Designing a minibinder against an Actinomadura anti-sigma factor family protein

The target is an anti-sigma factor family protein from Actinomadura, possibly a single domain of it: MRCPHRIDVGAYALGVLAPADQTRTRIHLEGCPSCRAELADLAAVLAFLHRAAPCGCRPPDLRPRRDR

The starting design is a 93-residue minibinder: GLAKRELKEYLAKVIKEEDKGWSEDDLKEILEKIPELLEELADNVGPDKAEIIKKLIRLFDYLEEAFNKKKNKKAVINKAPQLMRDILPWLDQ

Predicted complex (target, then binder):
Amino acid sequence: MRCPHRIDVGAYALGVLAPADQTRTRIHLEGCPSCRAELADLAAVLAFLHRAAPCGCRPPDLRPRRDR
Amino acid sequence: GLAKRELKEYLAKVIKEEDKGWSEDDLKEILEKIPELLEELADNVGPDKAEIIKKLIRLFDYLEEAFNKKKNKKAVINKAPQLMRDILPWLDQ
């Protein structure tokens, strides 16, 4: 069963929560392992995309996605 | 395929338009459209890419809900183009 606070956790990961909701969500994350797992999953995807999409810089072509 | 091309063309269009500023109505339309295009793409790619696309759909659903319910529309207006700019080069691979 999924935690009813998942929507706030998604917005928290994206950095778009209002301050009161941000504080409440941070407190909830301390007590909810499933929400921490969702946050980690979203943060990993966001970091992955950011690494793949720097402003036209030519990152090392390591193939990884290295080697398609 | 057609789904990937359609998504790439839509993203390129809306990112170009962002330079002039999106209205709230523009962003609402964009946040409704992109998950539709991503769902079509997920049906037309291999399982590794489909998993990534499902996570992207979740991100845009979170943005749309934040836009509609959390009353922090300025933050969503600023975040959405960053996410779209990150996705477009990945599609070009």

The site is mostly helical, with a nonpolar surface that includes target Ile7, Leu14, Val16, Leu42, Val45, Leu46, Phe48 and Leu49, alongside acidic Asp8, Glu38 and Asp41. The binder meets it with helices 3 and 4. All structures and outcomes here are model predictions, so experiments might show something different. Each variant is compared with its parent, the best design so far.

1. What does V76A/P89A, in helix 4, do? It ranks higher and becomes the parent. Binder Ala76 only grazes target Val16, where valine packed, and position 89 shifts from target Ala53 to Pro54. Binder Lys69 replaces Lys70 as the salt-bridge partner of target Asp8, and binder Lys71 pairs with target Asp21. Alanine suits a helix better than valine or proline, which may help, but neither substitution is tested alone.

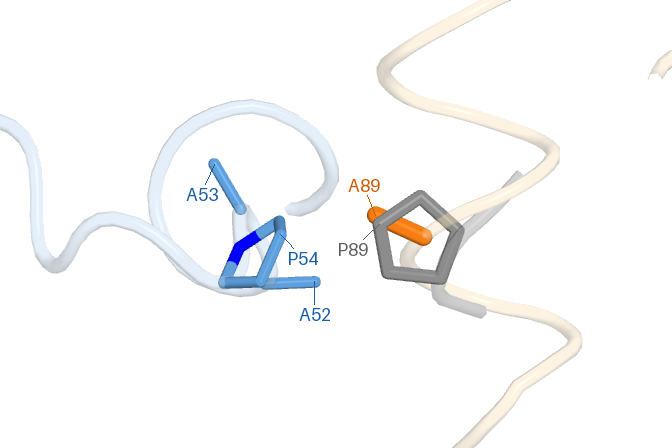
P89A beside target Ala52, Ala53 and Pro54, with the old side chain gray, the new one orange and target residues blue. Throughout, dashed lines are the polar contacts of just the one model drawn; a bond that most other predictions lack is treated as absent in the text.

2. How does the loop substitution K69E fare? The variant ranks lower. Binder Lys69 forms a salt bridge with target Asp8, whereas glutamate finds no lasting partner, probably because its charge matches the aspartate's.

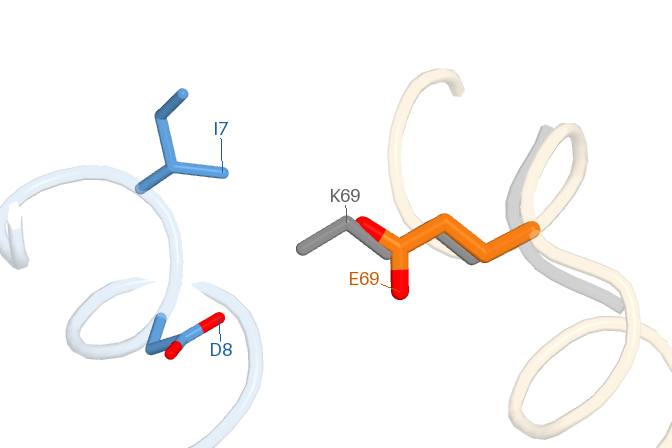
K69E with target Ile7 and Asp8.

3. What about E65V/A76L, in helices 3 and 4? It ranks about level, so the parent stays. Binder Val65 rests against target Ile7 as glutamate did, and binder Leu76 only brushes target Leu14 and Val16. The bridge from binder Lys69 to target Asp8 disappears, so losing it does not always lower the rank.

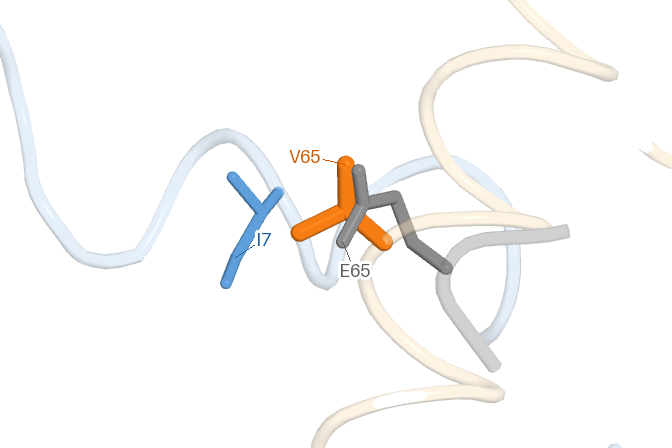
E65V beside target Ile7.

4. Does L59M/A76W, in the same helices, help? This pair ranks lower. Binder Met59 keeps target Leu42 and Leu46 but gives up Leu14 and Val45. Binder Trp76 gains packing against target Leu14 and Val16, while the bridges to target Asp8 and Asp21 vanish. Branched leucine may fit this nonpolar patch better, though the tryptophan could also be responsible.

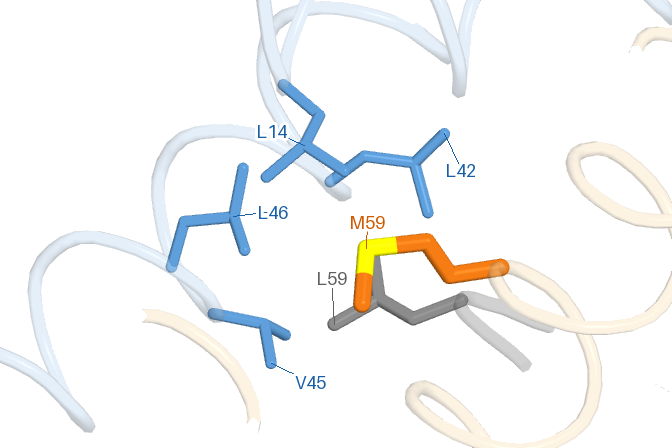
L59M among target Leu14, Leu42, Val45 and Leu46.

5. Where does Y62L/E65I, in helix 3, land? It ranks far lower. Binder Tyr62 lies against target Arg6, Ile7, Gly10, Glu38 and Leu42 and hydrogen-bonds to Glu38, whereas leucine keeps only Gly10. Binder Ile65 still meets target Ile7. Losing the broad ring and its hydroxyl is the likelier cause, although the bridges to target Asp8 and Asp21 also go.

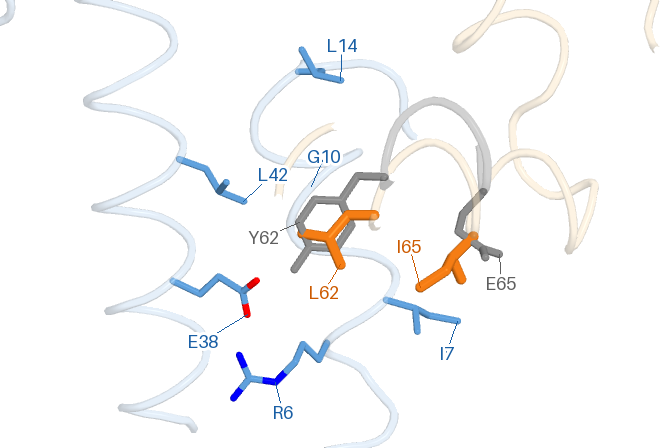
Y62L/E65I with target Arg6, Ile7, Gly10, Glu38 and Leu42.

6. What follows from K55I, in helix 3? The variant ranks higher and is carried forward. Binder Ile55 gives up lysine's salt bridge to target Asp41, but still packs against Asp41 and Val45 and adds Leu42. Binder Leu59 loses touch with target Val45. At this border between acidic and nonpolar surface, hydrophobic packing appears to be worth more than the charge pair.

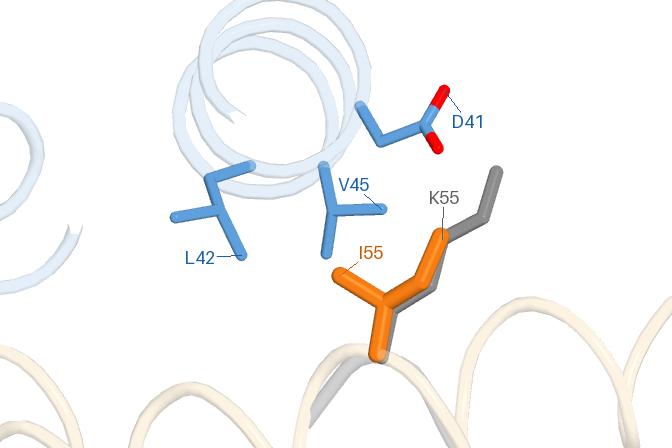
K55I with target Asp41, Leu42 and Val45.

7. Does K79R, in helix 4, make a difference? The rank hardly moves, and the parent stays. Binder Arg79 remains against target Val16 and exchanges lysine's packing with target Leu14 for a hydrogen bond to its backbone, apparently an even trade.

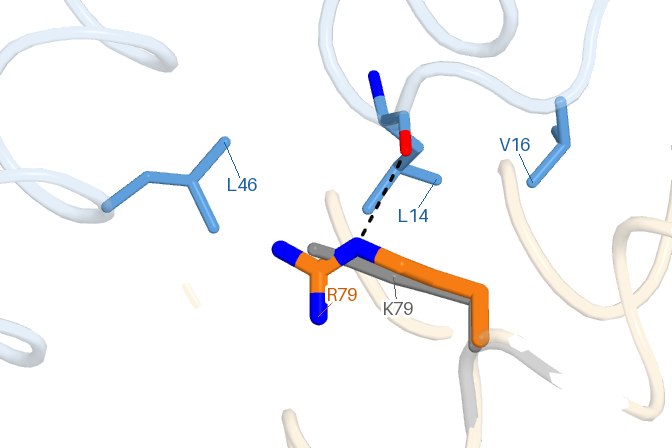
K79R near target Leu14, Val16 and Leu46.

8. How does R58E/K69E, in helix 3 and the following loop, compare? It ranks far lower. Binder Arg58 bridges to target Glu38 and Asp41, whereas glutamate puts a negative charge near Glu38. Binder Glu69 again loses target Asp8. The drop exceeds that of K69E alone on an earlier parent, suggesting that charge reversal at 58 adds its own penalty.

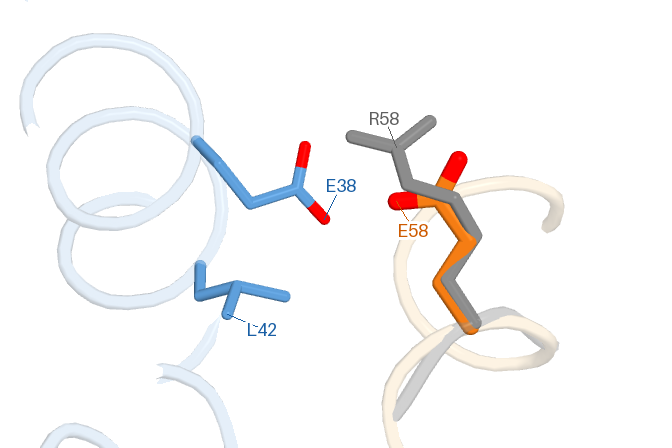
R58E near target Glu38 and Leu42, with the old binder laid onto the new pose.

9. What comes of L63F/A76M, in helices 3 and 4? It ranks below the parent. Binder Phe63 meets target Leu14 as leucine did, and binder Met76 settles against target Val16. Binder Lys70 takes over target Asp8, and the bridge to target Asp21 is lost. The added bulk may shift this end of the interface.

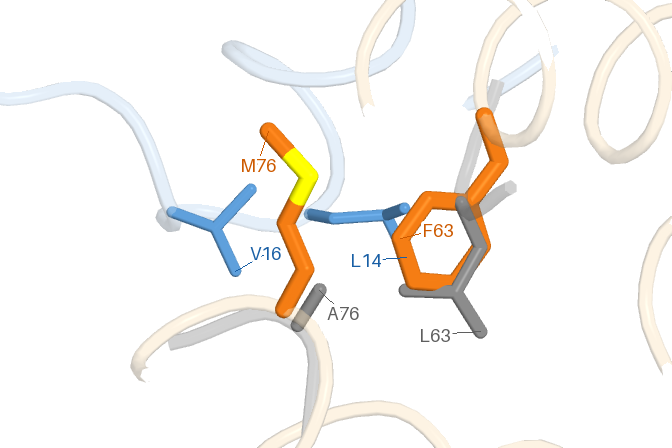
L63F/A76M with target Leu14 and Val16.

10. What is the effect of W22P, in a loop? The ranking is essentially unchanged, and the substitution is not kept. Neither tryptophan nor proline holds a contact with the target here.

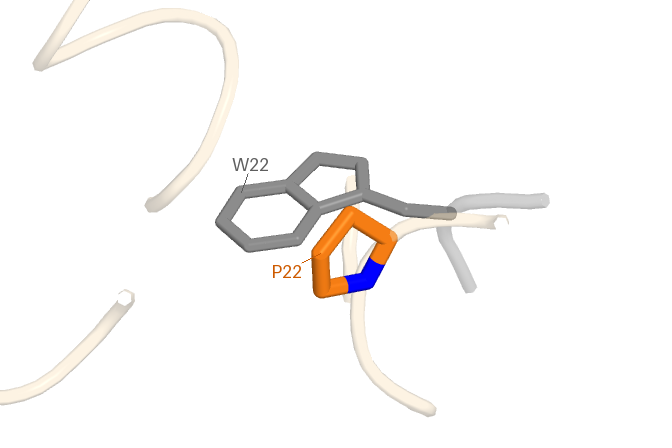
W22P, with no target residue close enough to draw.

11. And R58K/Q93R, in helix 3 and at the binder's C-terminus? Together they rank lower. Binder Lys58 keeps the bridge to target Glu38, loses Asp41 and sits near the like charge of target Arg6. Position 93 only skims the target before and after. Arginine's broad charged group probably spans the acidic patch better than lysine's amine.

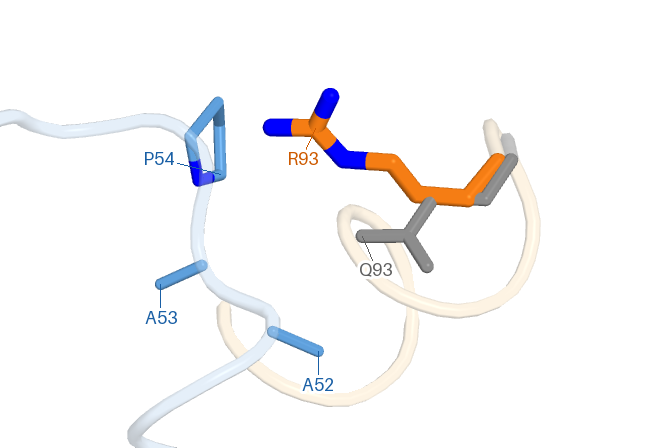
Q93R near target Ala52, Ala53 and Pro54.

12. How does L56I/D86Q, in helices 3 and 4, turn out? It ranks higher and is the new parent. Binder Ile56 retains leucine's contacts with target Val45 and Leu49, while binder Gln86 keeps target Leu49 and adds Ala53. A longer, uncharged side chain plausibly suits this nonpolar edge better than aspartate, though isoleucine's shape may also contribute.

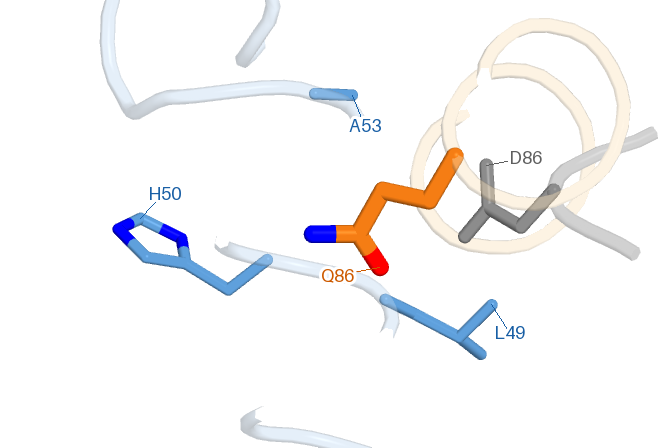
D86Q with target Leu49, His50 and Ala53.

13. What happens with K49T/A66L, in helix 3? The design ranks far lower. Binder position 49 has no stable target contact either way. Binder Ala66 just reaches target Val16, whereas leucine presses against target Ile7 and Ala11. Meanwhile, binder Lys69 loses target Asp8 and binder Lys71 leaves target Ala18. The larger side chain may wedge neighbouring contacts apart even as it makes its own.

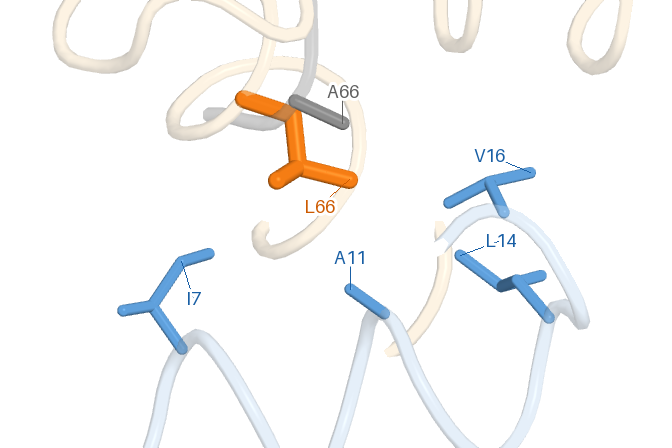
A66L among target Ile7, Ala11, Leu14 and Val16.

14. Does E17L/N78R, in helices 1 and 4, change the picture? It ranks about the same, leaving the parent in place. Neither position engages the target steadily, before or after substitution.

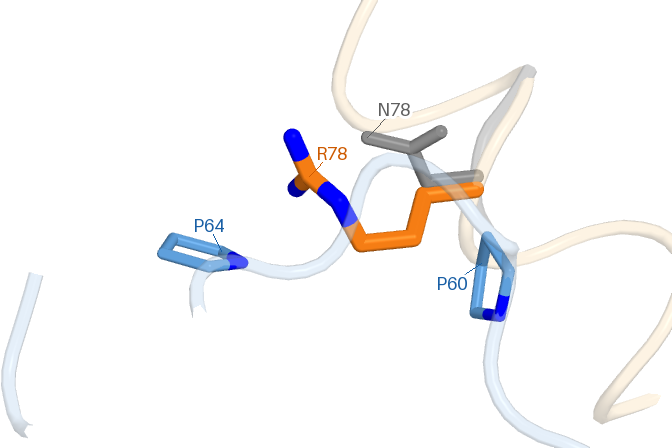
N78R with target Pro60 and Pro64.

15. Where does K28I, in helix 2, stand? It roughly ties with the parent and is not adopted. This is the same exchange as at binder position 55, but here neither side chain has a persistent target partner.

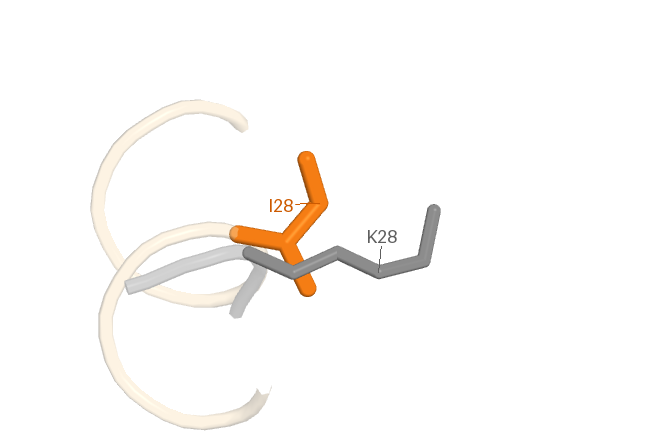
K28I, with no target residue near enough to show.

16. What does R58F/L59F, in helix 3, bring? It ranks far lower. In the parent, binder Arg58 pairs with target Glu38 and Asp41, and binder Leu59 nestles against target Leu14, Leu42 and Leu46. The variant cannot be placed reliably on the target, so its contacts cannot explain the drop. Lost charge and crowding are both possible.

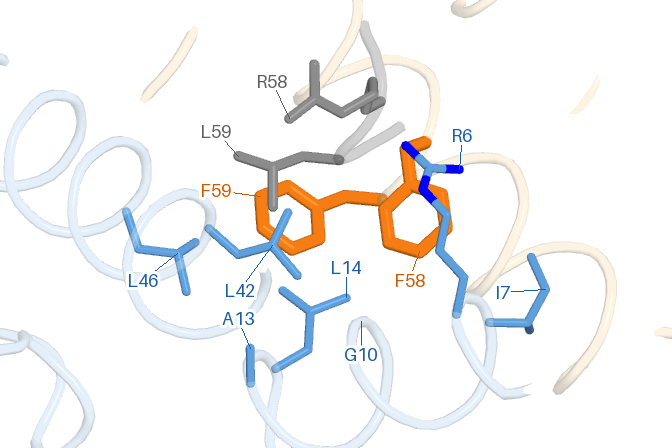
R58F/L59F with target residues including Arg6, Ile7, Leu14, Leu42 and Leu46.

17. How does L63F/K69F, in helix 3 and the following loop, do? The pair ranks far lower. Binder Phe63 still meets target Leu14, but binder Phe69 loses the bridge to target Asp8 and finds no replacement. Binder Lys71 also parts from target Ala18 and Asp21. Disturbing this charged edge is a plausible cause, and either substitution could contribute.

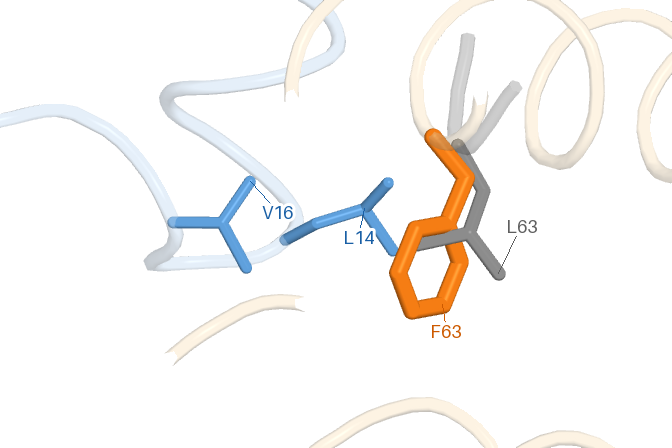
L63F beside target Leu14 and Val16.

The best design is variant 12, which carries K55I/L56I/V76A/D86Q/P89A, ranks far higher than the start and has a confidently predicted interface: GLAKRELKEYLAKVIKEEDKGWSEDDLKEILEKIPELLEELADNVGPDKAEIIKIIIRLFDYLEEAFNKKKNKKAAINKAPQLMRQILAWLDQ

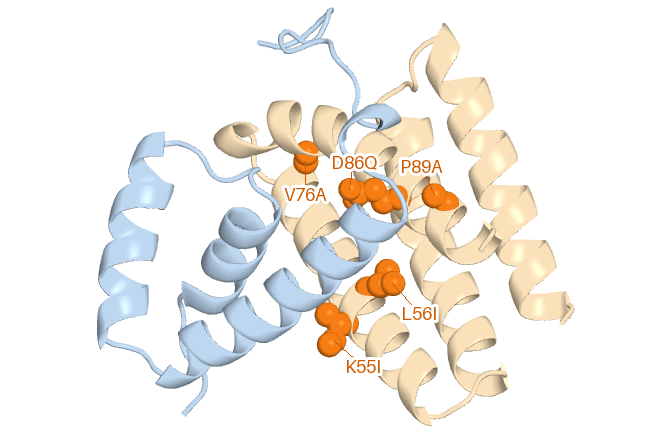
The final complex, with the target pale blue, the binder pale orange and side chains that differ from the start as orange spheres.

The predictions favor an aliphatic core on binder helix 3, with Ile52, Ile55, Ile56, Leu59 and Leu63 covering target Leu14 and the nonpolar face from Leu42 to Leu49. Beside it, they favor binder Tyr62, for ring packing and hydrogen bonds to target Arg6 and Glu38, and binder Arg58, for salt bridges to target Glu38 and Asp41.

At one edge, the preferred design sets binder Lys69 and Lys71 against target Asp8 and Asp21, with binder Ala75 and Lys79 over target Val16. At the other, uncharged binder Gln86, Ile87, Ala89 and Trp90 cover target Phe48, Leu49 and Ala53.

The predictions argue against acidic residues at binder positions 58 and 69, and against giving up Arg58 or Tyr62. Extra bulk at 59, 63 and 66 also looks risky, and enlarging Ala76 shows no benefit, although most of these warnings rest on paired substitutions.